Mutations in a minibinder for a bacterial ADP-ribose pyrophosphatase

The target was a bacterial ADP-ribose pyrophosphatase: MEGFKLNSITKIKDGKYLKNYELNYTNKVGEPKIYEMVSYRNISEPSDIGSRVGGAVVVALNGDRILLLHEFRMAVNSFVYNMVAGFKEPGETMEDCVRRELYEESGLKLVRIREILRPAFAAVALSDVSNQLVIADVEGEISDHTENDELIRAAFFSKEEVRKLIEEEPFTSRAQFVAYAFCHGFFDDKE

The starting design was a 64-residue minibinder: MTPDEAYDRYEAEVKRLSKKYREDVDALAESGNGSREAYDEIFERNIKARKKARREYREFMRRH

Folding the sequences together gives this model.
């Protein structure tokens, strides 16, 4: 099944970090359709869209506990619960990226990676940003390594604590689902 | 210097740091002196250098 025909790409705003585009499609009845989206990339041809995996999102486990970040997110003007996450830097392996982001956002050390999922889009209604979910075991003591534009409190939580957080606190959608799965034993060791 | 050129310089520096980190880790492993503290020092040094590069890029972008 073929997708819609993408006729042209117009950059509407060239922000310092985010680029705003209008994507001109032909709909299934031959009418023009303009779709607005944002990207961190300069997009000039259709193959540029969604072609770069942005980074890692880390399910960080220590025994029967999960690491969550209570962080301020400027885009929603609120503290939310989230997981360790960040962009992969040029030349890094995914393991290097995970090790660095864990340290920078929590001070923790990577013990092992259990699994790296294939890239997934983060918010397709808005952007072509994608990342990879990484399930990992971590160790060490939480410490603050945050920069001036970051407000992050990292902590380990039990299943019971996470269940309460899900009922009472705002989450990013991916952290909400991961927390839900954690509470139901999804990441438990098999006997 | 343009914003695109500033980004290219930043990208090149971080790529260089990724390569250097791997080289330093490999060299330590081959030397036989690979204590946990020695590996931690290489890692922390690399993290500090990356933070410096990011900070310099952000400062350029804030001014321009």

All structures and binding outcomes described here were computed rather than measured.

The first candidate combined K15I, S18W and Y21N in the binder's first helix, and the predicted consequence for complex formation was a loss. Ser18 had hydrogen-bonded to the backbone of target Pro90, whereas the bulky tryptophan bonded to target Glu92 and lay against Asp96 and Arg100. Binder position 15 moved from target Pro90 to Gly91, and Asn21 found no steady partner. The whole binder shifted, and its Asp40 lost a salt bridge to target Lys109. Crowding at position 18 was a plausible cause, although no mutation was isolated.

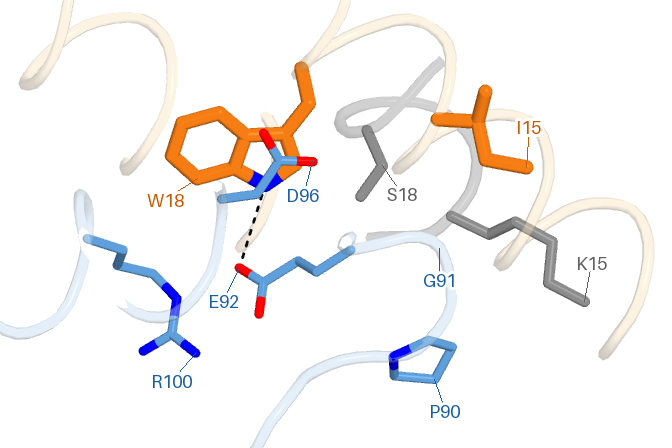
S18W and K15I near target Pro90, Gly91, Glu92, Asp96 and Arg100, with old side chains gray, new ones orange and target residues blue. Throughout, dashed lines are the polar contacts of just the one model drawn; the text goes by what most predictions agree on, which may be fewer bonds.

With R50H, in the second helix, predicted affinity was severely compromised. Arg50 had formed salt bridges with target Glu89 and Glu92, and the mutant could not be placed reliably on the target. Histidine, shorter and mostly uncharged, was presumably a poor partner for these carboxylates.

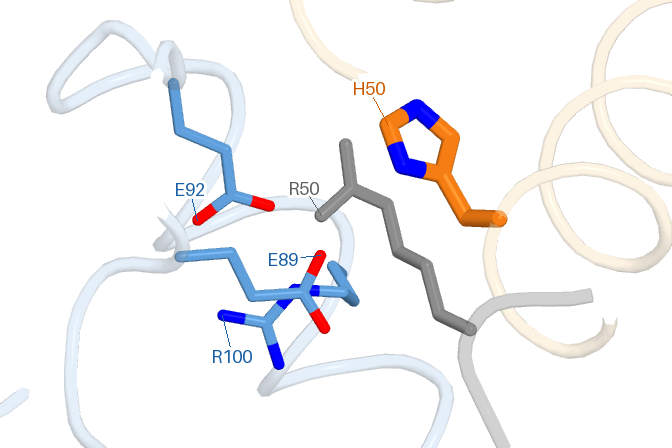
R50H beside target Glu89, Glu92 and Arg100.

According to the model, K15L in the first helix probably raised affinity. Both lysine and leucine rested on target Pro90, but leucine may have suited the nonpolar ring better, with no charge to keep solvated. K15L became part of the parent sequence, the best design so far.

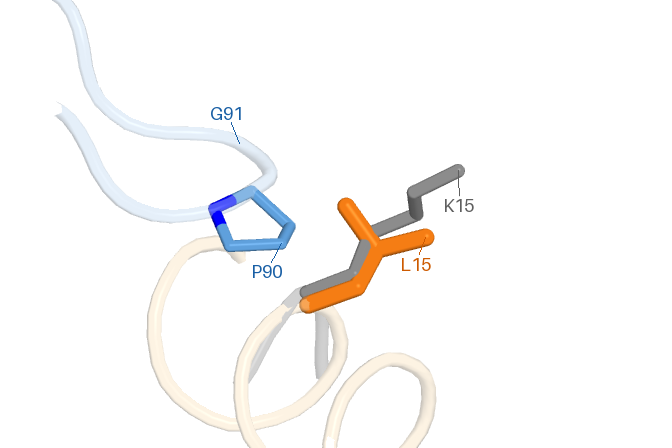
K15L beside target Pro90 and Gly91.

Introduced into this parent sequence, K19N left predicted binding about the same. Neither side chain at this first-helix position made lasting contact with the target, and the mutation was not kept.

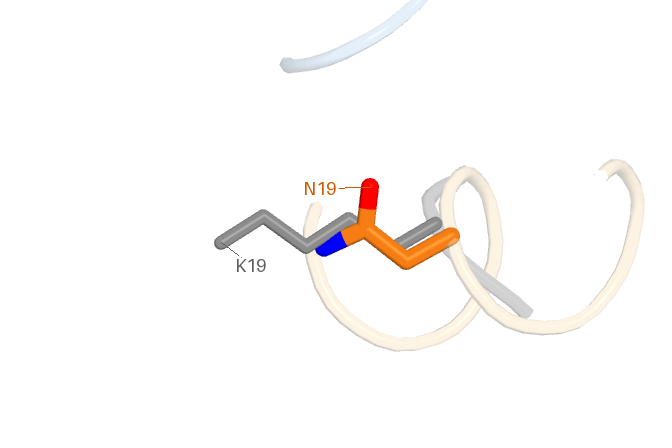
K19N, with no target residue near enough to be drawn.

R50K gave a worse binder in the prediction. Lysine retained the salt bridges to target Glu89 and Glu92 but lost arginine's packing against Glu92, suggesting that the broad guanidinium group offered shape as well as charge. The parent sequence kept Arg50.

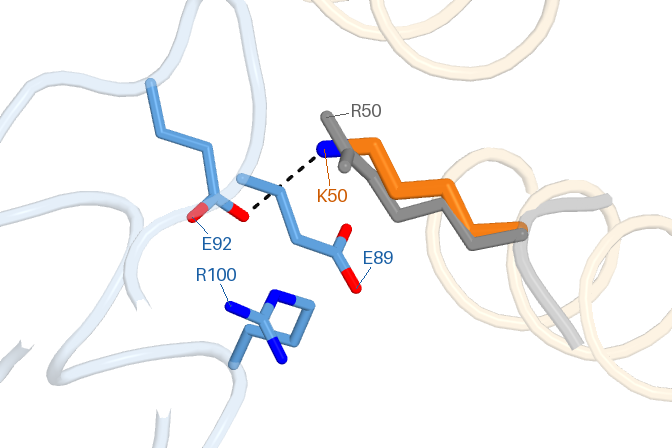
R50K with target Glu89, Glu92 and Arg100.

After R55S and R62W, late in the second helix, modelled binding deteriorated. Serine gave up Arg55's marginal contact with target Glu147, while position 62 only grazed target Lys16 before and after. Glu147 also exchanged its salt bridge with binder Lys51 for one with binder Arg54. Less positive charge near this glutamate may have mattered, but the contacts gave no clear explanation.

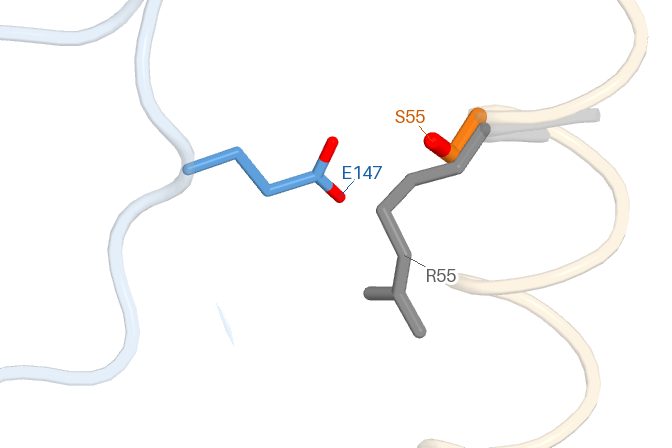
R55S near target Glu147.

For F43Y, in the second helix, the computed effect on complex formation was a large loss. Phe43 had nestled against Arg99, Arg100 and Tyr103 on a target helix, and with tyrosine no dependable bound arrangement emerged. Since the residues differ only by a hydroxyl, the site probably lacked either room or a hydrogen-bond partner for it.

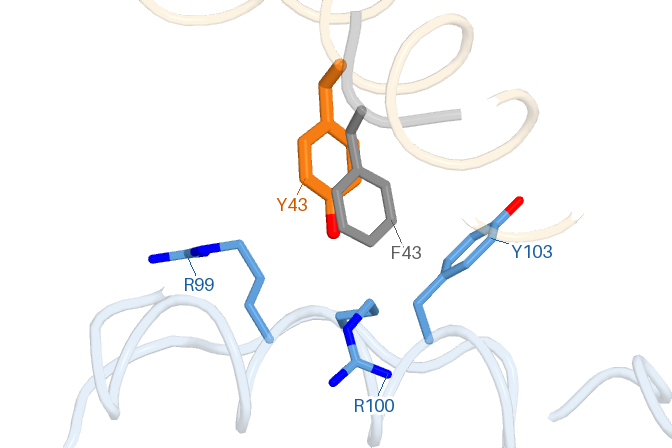
F43Y with target Arg99, Arg100 and Tyr103.

The candidate carrying R36L, R54M and R55Q, all in the second helix, had greatly reduced predicted affinity. Methionine lost Arg54's salt bridges to target Glu89 and Glu104. Leu36 removed a like-charge pairing with target Lys109, and Gln55 still brushed target Glu147. The loss of Arg54 seemed the likeliest cause, though it was not tested alone.

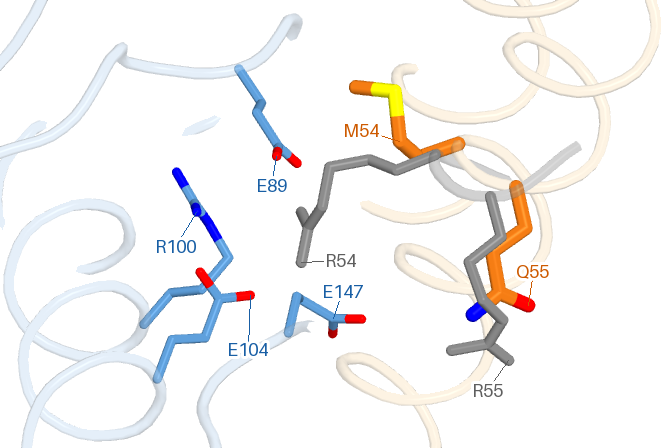
R54M and R55Q near target Glu89, Arg100, Glu104 and Glu147.

In the model, the first-helix pair V14I and S18N probably lowered affinity. Ile14 kept valine's contact with target Pro90 but not with Glu89, and the hydrogen bond from position 18 moved from the backbone of target Pro90 to that of Gly91. Binder Arg22 and Glu44 gained contacts, but Phe43 and Arg50 ceased to pack against target Arg100 and Glu92, respectively. Small changes on one helix may thus have unsettled the other.

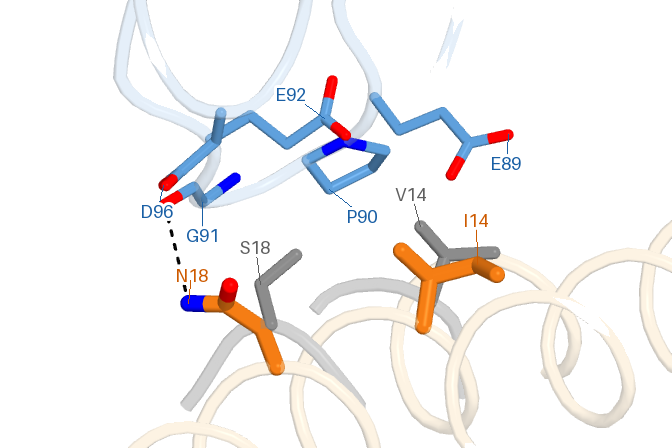
S18N and V14I beside target Glu89, Pro90, Gly91, Glu92 and Asp96.

Built into the first helix of the parent sequence, Y7K, K19N and D26K tightened predicted binding. Lys7 made a glancing contact with target Tyr40 that the binder's tyrosine had lacked, while positions 19 and 26 remained without steady partners. Binder Arg22 gained a hydrogen bond to the backbone of target Gly91. These small changes did not clearly explain the gain, although K19N alone had been neutral, which pointed toward the other mutations. All three were carried forward.

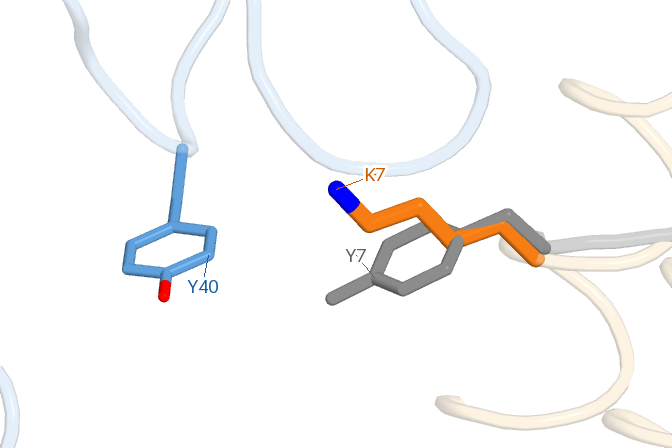
Y7K near target Tyr40.

M61Y, near the binder's C-terminus, yielded a weaker predicted binder. Met61 had lain against target Lys16 and hydrogen-bonded to it through the binder backbone, whereas the backbone of Tyr61 bonded to target Tyr17. Binder Glu59 and Arg62 also engaged Tyr17, and Arg63 paired with target Glu71, but these additions apparently did not make up for the original fit.

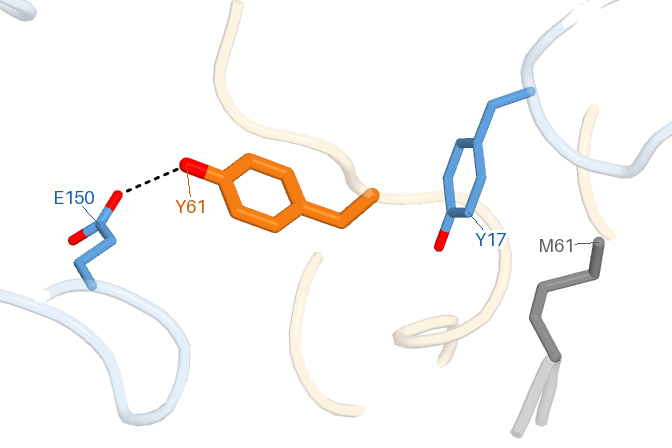
M61Y near target Tyr17 and Glu150, with the old binder superimposed on the new pose.

After V14L and R50K together, computed binding remained comparable. Leu14 covered target Glu89 and Pro90 as valine had, and Lys50 again kept the salt bridges while losing the packing against target Glu92. Because R50K alone had been unfavorable in an earlier parent sequence, leucine may have offset its cost. The pair was not adopted.

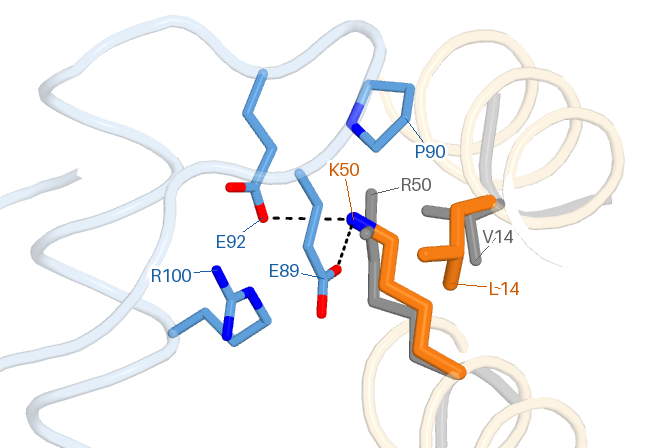
R50K and V14L with target Glu89, Pro90, Glu92 and Arg100.

For D40E, I47R and M61Q, along the second helix, the predicted result was a large loss in complex formation. Glu40 preserved the salt bridge to target Lys109. Gln61 kept the backbone bond to target Lys16 but traded packing there for a hydrogen bond to Tyr17. Ile47 had packed against target Arg100 and Tyr103, of which arginine retained only Tyr103, and binder Lys51 lost its hydrogen bond to the backbone of target His145. Repulsion between the new arginine and target Arg100 may have compounded the lost packing.

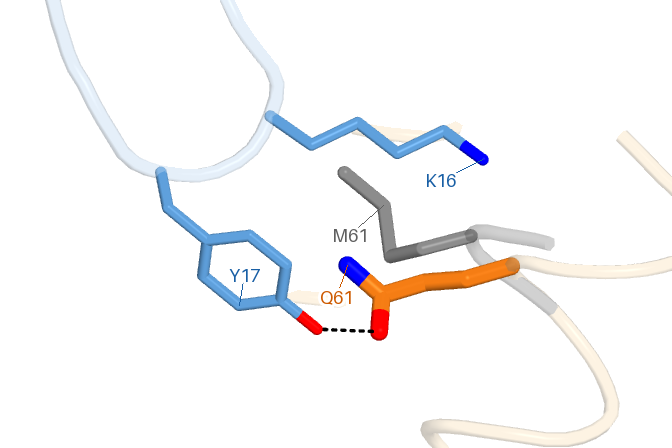
M61Q beside target Lys16 and Tyr17.

With V14N, F43Q and K51I, expected affinity was badly compromised, and the binder's position became uncertain. Polar amides replaced the nonpolar groups that had met target Pro90 and the Arg99, Arg100 and Tyr103 patch, while isoleucine could not reproduce Lys51's bond to target His145. Any of these changes could have contributed.

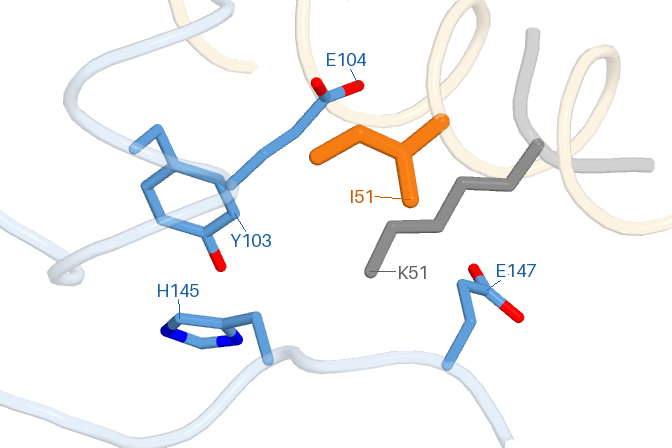
K51I near target Tyr103, Glu104, His145 and Glu147.

By the model's estimate, P3H and V14L in the first helix probably boosted affinity. His3 settled against target Lys16, where proline had made no steady contact, and Leu14 maintained the packing on target Glu89 and Pro90. The new contact, a fuller fit by leucine, or both could have accounted for the gain. Both mutations entered the parent sequence.

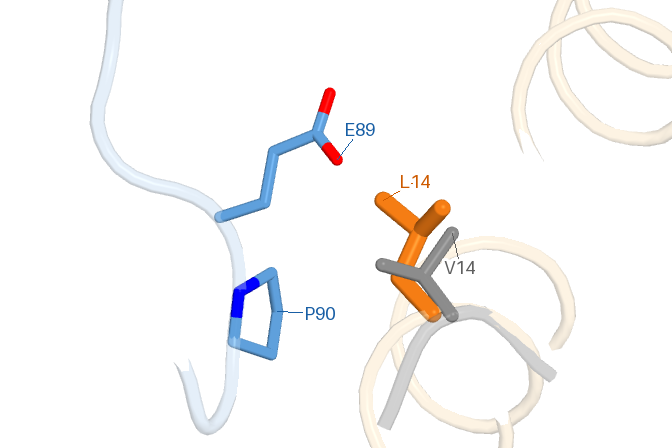
V14L beside target Glu89 and Pro90.

Placed in that parent sequence, R22E, I47V and R50P greatly loosened predicted binding, and no convincing complex was obtained. Glutamate could not donate Arg22's hydrogen bond to the backbone of target Gly91, and valine offered less surface to target Arg100 and Tyr103. Proline removed the charge that had paired with target Glu89 and Glu92 and may also have distorted the second helix.

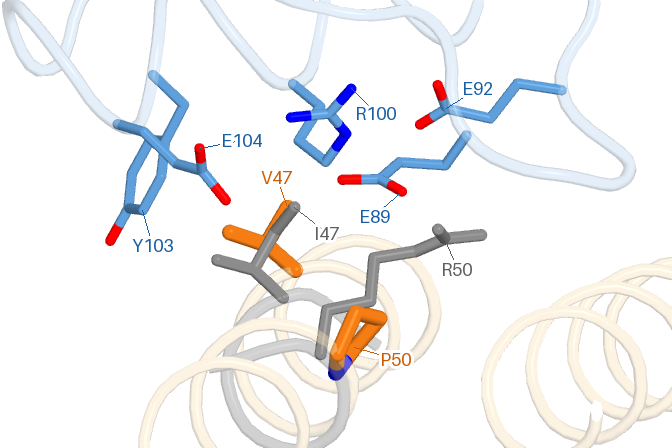
R50P and I47V with target Glu89, Glu92, Arg100, Tyr103 and Glu104.

The best design overall carried P3H, Y7K, V14L, K15L, K19N and D26K. It had a confidently modelled interface and was predicted to bind far better than the starting design.

Its sequence was: MTHDEAKDRYEAELLRLSNKYREDVKALAESGNGSREAYDEIFERNIKARKKARREYREFMRRH

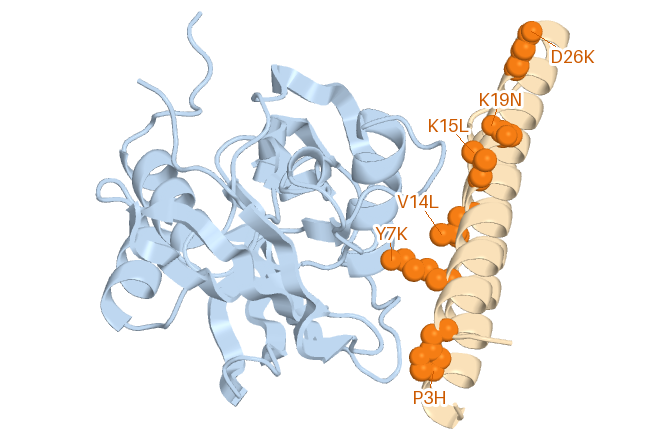
The final complex, with the target pale blue, the binder pale orange and side chains that differ from the start as orange spheres.

The predictions favored a binder that met the target's Glu89 to Glu92 loop with both nonpolar packing and positive charge. On the binder's first helix, this meant leucines at positions 14 and 15 against target Pro90, with the small Ser18 and the longer Arg22 hydrogen-bonding to the loop backbone. On the second, it meant Arg50 for target Glu89 and Glu92, supported by Lys51, Arg54 and Arg55 facing the acidic surface of Glu89, Glu104 and Glu147. The target helix bearing Arg100 and Tyr103 was best matched by the nonpolar Phe43 and Ile47. At the margins, binder Asp40 paired with target Lys109, and binder His3 and Met61 lay against target Lys16.

The predictions disfavored tyrosine at binder positions 43 and 61, histidine at 50 and, less strongly, lysine at 50. On the weaker evidence of combined mutations, they also argued against enlarging Ser18, putting polar or charged side chains at 14, 43 or 47, removing positive charge from 51, 54 or 55, and placing proline within the second helix.